Biochemist: The target is the cell fate regulator YlbF from Cyclonatronum, of the YheA/YmcA/DUF963 family. Its site is mostly helical, with leucines and alanines bordered by charged side chains.

The target sequence is MITLEDKTTLLKAAKELGEALKASPEYEQFREAQKVFDADADVQQLVHQYNEVVQQLQRLQQMQQKDEALMTRYRDLNHLIETHPVIHALMNAQKAWKNTAAAANAALTEKLGYDFADMAKAEGGCC

The starting minibinder, 63 residues long, is SLSEEEEKLMREVFEDDDSSSSKVSRSSIPEPIAKIAKIVKKASSPSDIRFTRRAFREMFKNL

What kind of evidence do we have?

Structural biologist: All structures and binding outcomes here are computed predictions, not measurements. Each mutant carries swaps in the binder and is compared with the reference, the best design so far.

Biochemist: What does Asp16Asn/Lys42Ser do?

Structural biologist: It is expected to make little difference, so the start remains the reference. Asn16 keeps a backbone hydrogen bond to target Lys15. Ser42 trades a salt bridge with target Asp6 for a backbone hydrogen bond with target Met1, which may compensate.

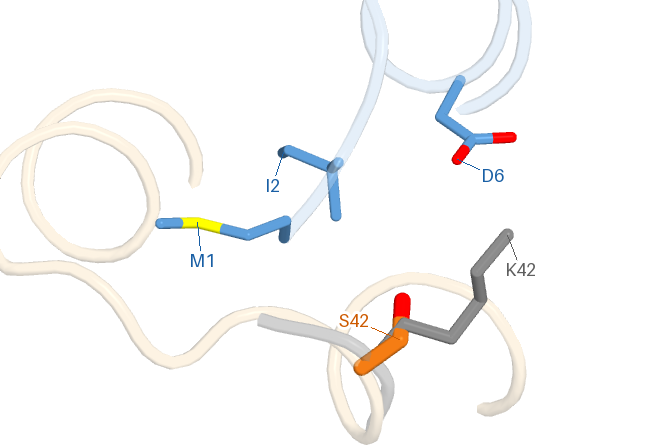
Lys42Ser is shown with the old side chain gray, the new one orange, and target Met1, Ile2 and Asp6 blue. Dashes in these pictures mark polar contacts in a single prediction; the text follows the consensus of the predictions, so the two can differ.

Biochemist: And Leu9Ile/Phe60Asn?

Structural biologist: That pair is expected to hurt badly. In the reference, Leu9 lies against target Lys7, Thr8 and Leu11, and Phe60 against target Ala117. The mutant cannot be placed reliably, so either altered branching or the lost aromatic ring could be responsible.

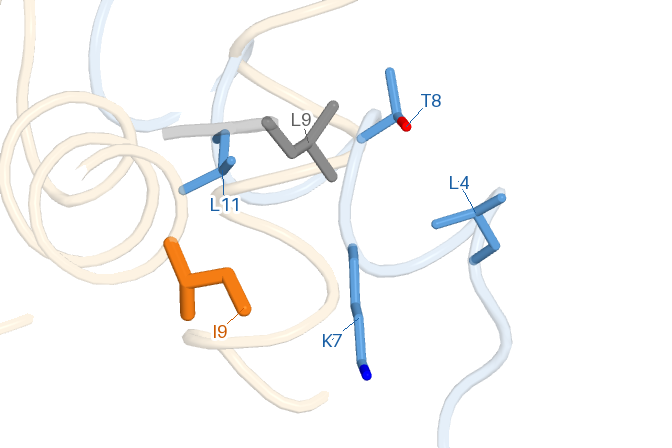
Leu9Ile is overlaid on the reference pose, beside target Lys7, Thr8 and Leu11.

Biochemist: How about Phe51Trp/Thr52Gln?

Structural biologist: A large loss is predicted, with no dependable binding position. Phe51 normally meets target Lys7, Leu10 and Leu11, while Thr52 meets target Leu10 and Phe116. Both replacements are bigger and may crowd this hydrophobic patch.

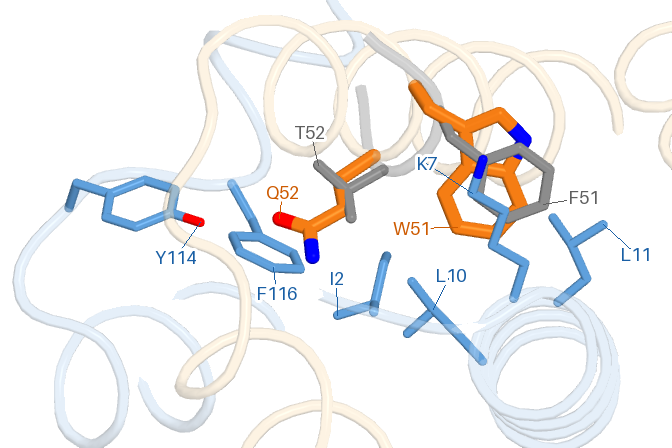
Phe51Trp/Thr52Gln appears with target Lys7, Leu10, Leu11 and Phe116.

Biochemist: What happens with Met10Phe/Arg26Asp?

Structural biologist: Predicted binding hardly changes, and the reference stays. Phe10 covers target Leu11 as methionine does. Asp26 gives up the salt bridge to target Glu26, suggesting that bridge is dispensable, unless phenylalanine offsets its loss.

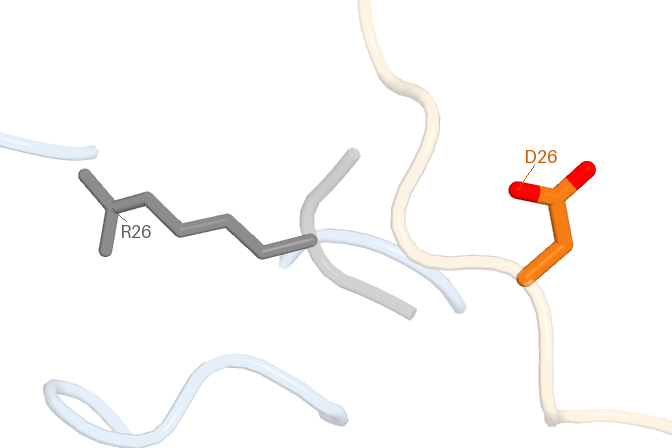
Arg26Asp is shown with the earlier binder overlaid on the mutant's pose.

Biochemist: And Ile39His/Lys41Glu?

Structural biologist: It is expected to hurt severely, and its placement is uncertain. Ile39, in the binder's second helix, rests on target Asp6, Thr9 and Leu10, and Lys41 hydrogen-bonds to the backbone of target Lys111. Polar histidine may fit poorly, and glutamate's side chain cannot donate that bond.

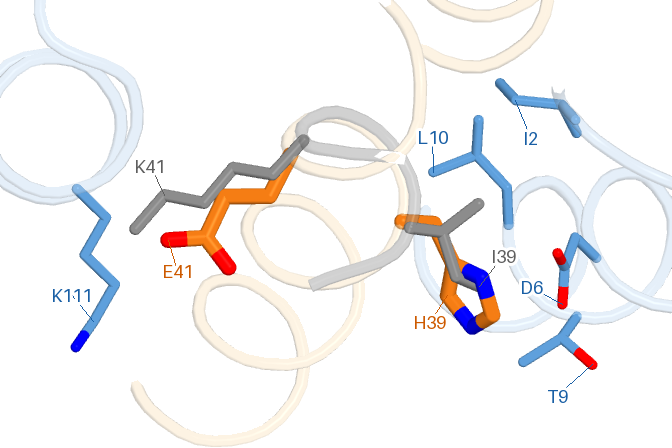
Ile39His/Lys41Glu is drawn with target Asp6, Thr9, Leu10 and Lys111.

Biochemist: What about Leu9Arg/Asp48Thr?

Structural biologist: This one also fares far worse in the prediction. It puts a positive charge where Leu9 touches target Lys7 and Leu11, and may disturb Asp48's hydrogen bond to the backbone of target Ile2. Without a trustworthy structure, both explanations are tentative.

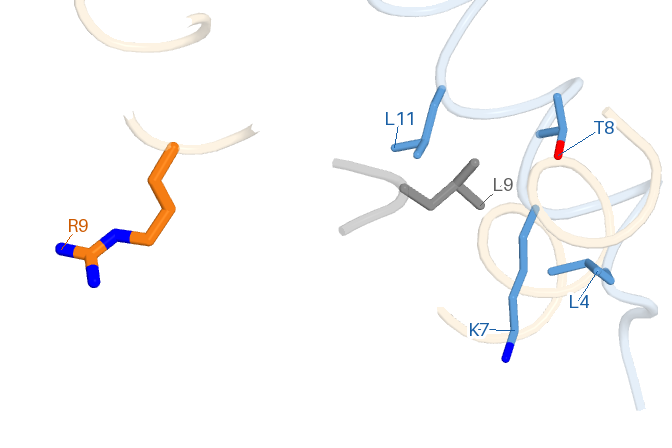
Leu9Arg is overlaid on the reference pose, near target Lys7, Thr8 and Leu11.

Biochemist: How does Val24Ile/Ala43Asp fare?

Structural biologist: These loop swaps are expected to hurt greatly. Ile24 keeps target Ala20 but loses Glu19. Position 43, which only grazes target Ile2 as alanine, gains a backbone hydrogen bond with target Met1. Elsewhere, binder Ile33 and Lys41 let go of target Lys111, and binder Ala55 leaves target Leu10, suggesting a wider shift.

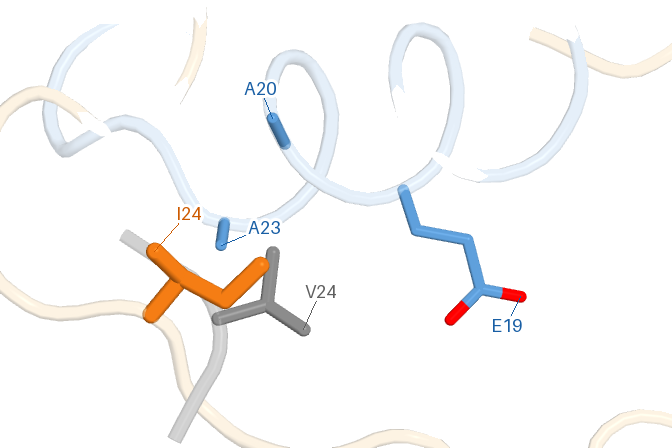
Val24Ile appears beside target Glu19, Ala20 and Ala23.

Biochemist: And Arg26Lys/Asp48Glu?

Structural biologist: It is expected to help, and becomes the reference. Lys26 retains the salt bridge with target Glu26, while Glu48 retains contact with target Met1 and the bond to Ile2's backbone. Binder Ala37 and Lys41 now reach target Leu112. The binder may sit more snugly, but the swapped residues' own contacts don't explain the gain.

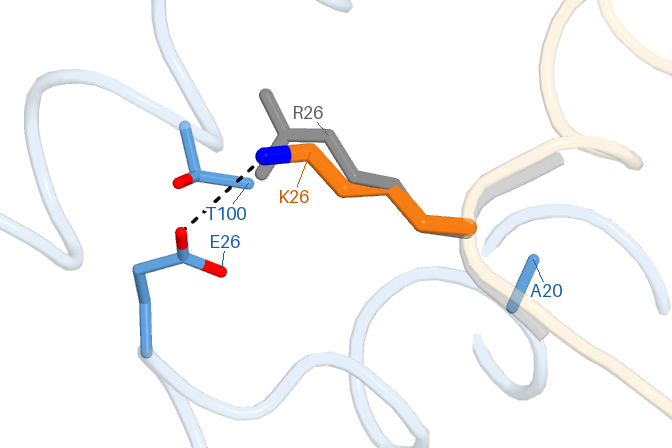
Arg26Lys is shown with target Ala20, Glu26 and Thr100.

Biochemist: What does Lys42Ala/Met59Ile do?

Structural biologist: That mutant is expected to hurt. Ala42 keeps a backbone bond with target Met1 but loses the salt bridge to Asp6. Ile59 still touches target Ala14 and Leu17, yet both it and binder Leu63 lose target Gly18. Since the Ser42 mutant tolerates losing that bridge, branched isoleucine is the likelier cause.

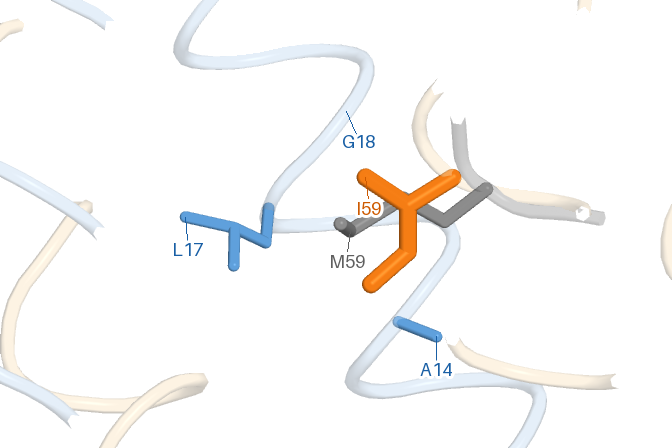
Met59Ile is drawn with target Ala14, Leu17 and Gly18.

Biochemist: How about Lys35Leu/Phe56Met?

Structural biologist: Predicted binding suffers heavily, and no reliable arrangement emerges. In the reference, Lys35 lies on target Ala13, and Phe56 against target Leu108 and Phe116. Flexible methionine may be a poor substitute for a flat ring, though the swaps cannot be separated.

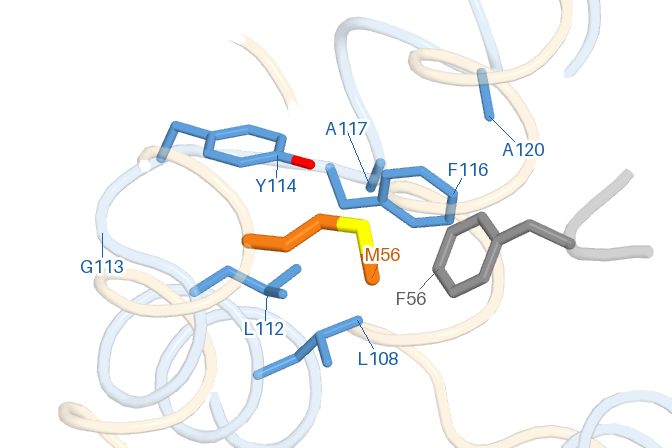
Phe56Met is overlaid on the reference pose, among target Leu108, Phe116, Ala117 and Ala120.

Biochemist: And Val13Thr/Lys26Arg?

Structural biologist: It is expected to be roughly neutral, so neither swap is kept. Thr13 loses target Lys12 but preserves valine's contacts with target Leu11 and Lys15, plausibly through its similar shape. Arg26 pairs with target Glu26 just as lysine does.

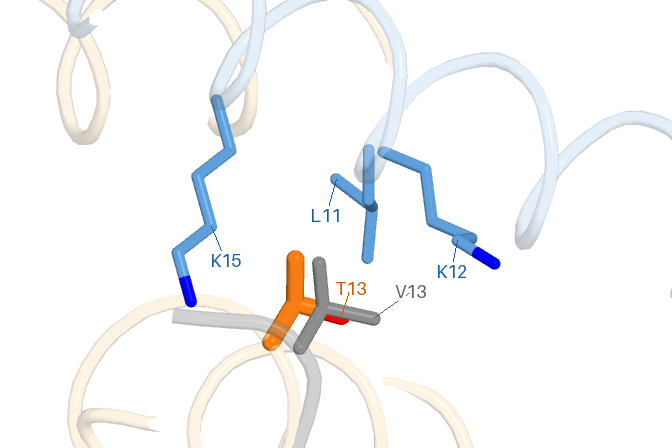
Val13Thr appears with target Leu11, Lys12 and Lys15.

Biochemist: What happens with Arg53Tyr/Ala55Leu?

Structural biologist: Together they are expected to hurt a great deal. Tyr53 adds target Phe116 and Ala120 to Met119 and Glu123, and Leu55 spreads from target Leu10 onto Leu11 and Ala14. However, binder Thr52 moves from target Leu10 to Phe116, and binder Phe56 loses target Leu108. The added bulk may displace its neighbours.

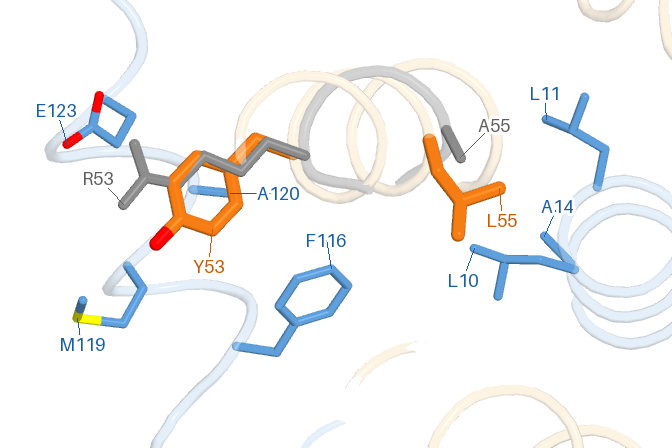
Arg53Tyr/Ala55Leu is shown with target Leu10, Leu11, Ala14, Phe116, Met119 and Glu123.

Biochemist: What about Leu9Asn/Lys42Gly?

Structural biologist: A steep decline is predicted, with the binder's position unresolved. Asparagine removes leucine's hydrophobic surface beside target Lys7 and Leu11. Glycine cannot form the salt bridge to target Asp6 and may loosen the binder's second helix.

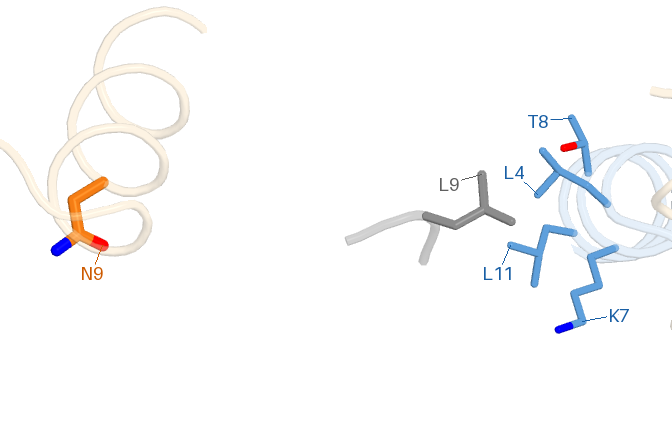
Leu9Asn is overlaid on the reference pose, beside target Leu4, Lys7 and Leu11.

Biochemist: And Val13Ser/Phe51Asn?

Structural biologist: This too is expected to hurt badly, leaving no credible placement. Binder Val13 and Phe51 both cover target Leu11 in the reference, and smaller polar side chains would probably leave it poorly buried.

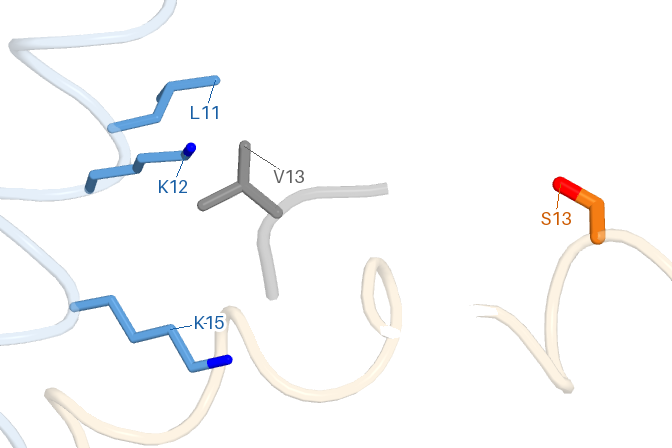
Val13Ser is overlaid on the reference pose, near target Leu11, Lys12 and Lys15.

Biochemist: How does Asp16Tyr/Leu63Glu fare?

Structural biologist: It is expected to hurt. Tyr16 loses the backbone bond to target Lys15, although binder Asp17 gains a salt bridge there. Leu63 nestles against target Gly18, Leu21 and Lys22, whereas Glu63 merely brushes target Lys22 and Tyr27. A charge probably suits that nonpolar contact poorly, but either swap could matter.

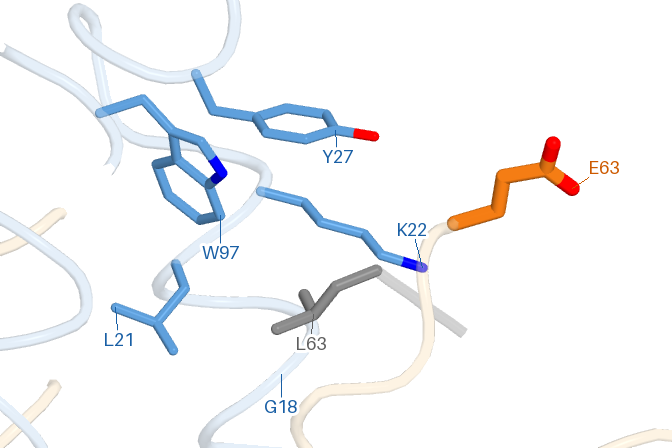
Leu63Glu is drawn with target Gly18, Leu21, Lys22 and Tyr27.

Biochemist: And Asp16Ser/Arg53Lys?

Structural biologist: This pair is expected to help, and both swaps are kept. Ser16 preserves the backbone bond to target Lys15. Lys53 holds target Met119 and Glu123 and adds Phe116 and Ala120, perhaps because its slim chain fits without crowding. Binder Arg57 gains a hydrogen bond to target Ala120's backbone, although binder Asp18 approaches the like-charged target Glu19. Neither swap can take sole credit.

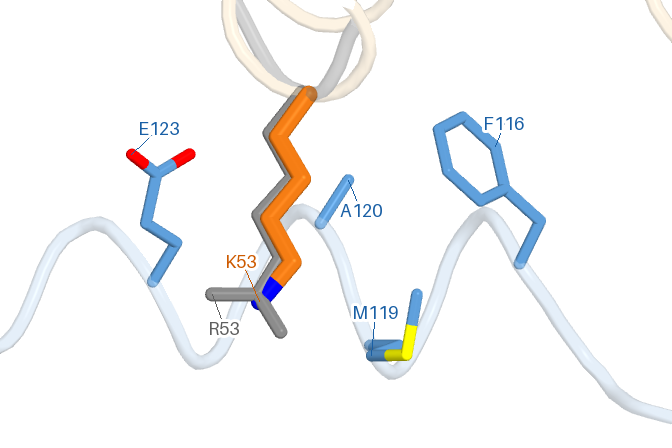
Arg53Lys appears with target Phe116, Met119, Ala120 and Glu123.

Biochemist: Which design comes out best overall?

Structural biologist: The one carrying Asp16Ser/Arg26Lys/Asp48Glu/Arg53Lys. It is predicted to bind far better than the start, with a confidently modelled interface.

Its sequence is SLSEEEEKLMREVFESDDSSSSKVSKSSIPEPIAKIAKIVKKASSPSEIRFTKRAFREMFKNL

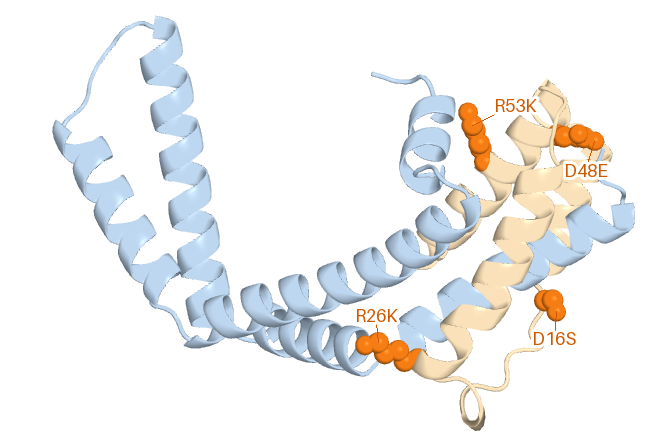
The whole final complex shows the target pale blue, the binder pale orange, and side chains changed from the start as orange spheres.

Biochemist: So what does this target want from a binder?

Structural biologist: The predictions favor close hydrophobic packing, though paired swaps leave individual roles inferred. Binder Leu9, Val13 and Phe51 cover target Leu11; binder Ile39, Thr52 and Ala55 meet target Leu10; and binder Phe56 lies against target Leu108 and Phe116. Binder Met59 and Leu63, with the untested Ile29, Ile33 and Ile36, cover the surface around target Leu17 and Leu21.

Around that core, they favor modest changes in the binder: lysine at 26 facing target Glu26, glutamate at 48 by the backbone of target Ile2, lysine at 53 along target Phe116 and Met119, and a small polar residue at 16. They argue against extra bulk at binder positions 51 to 55, and against polar or charged replacements at 9, 39, 51, 60 and 63. New contacts appear worthwhile only when the existing packing survives.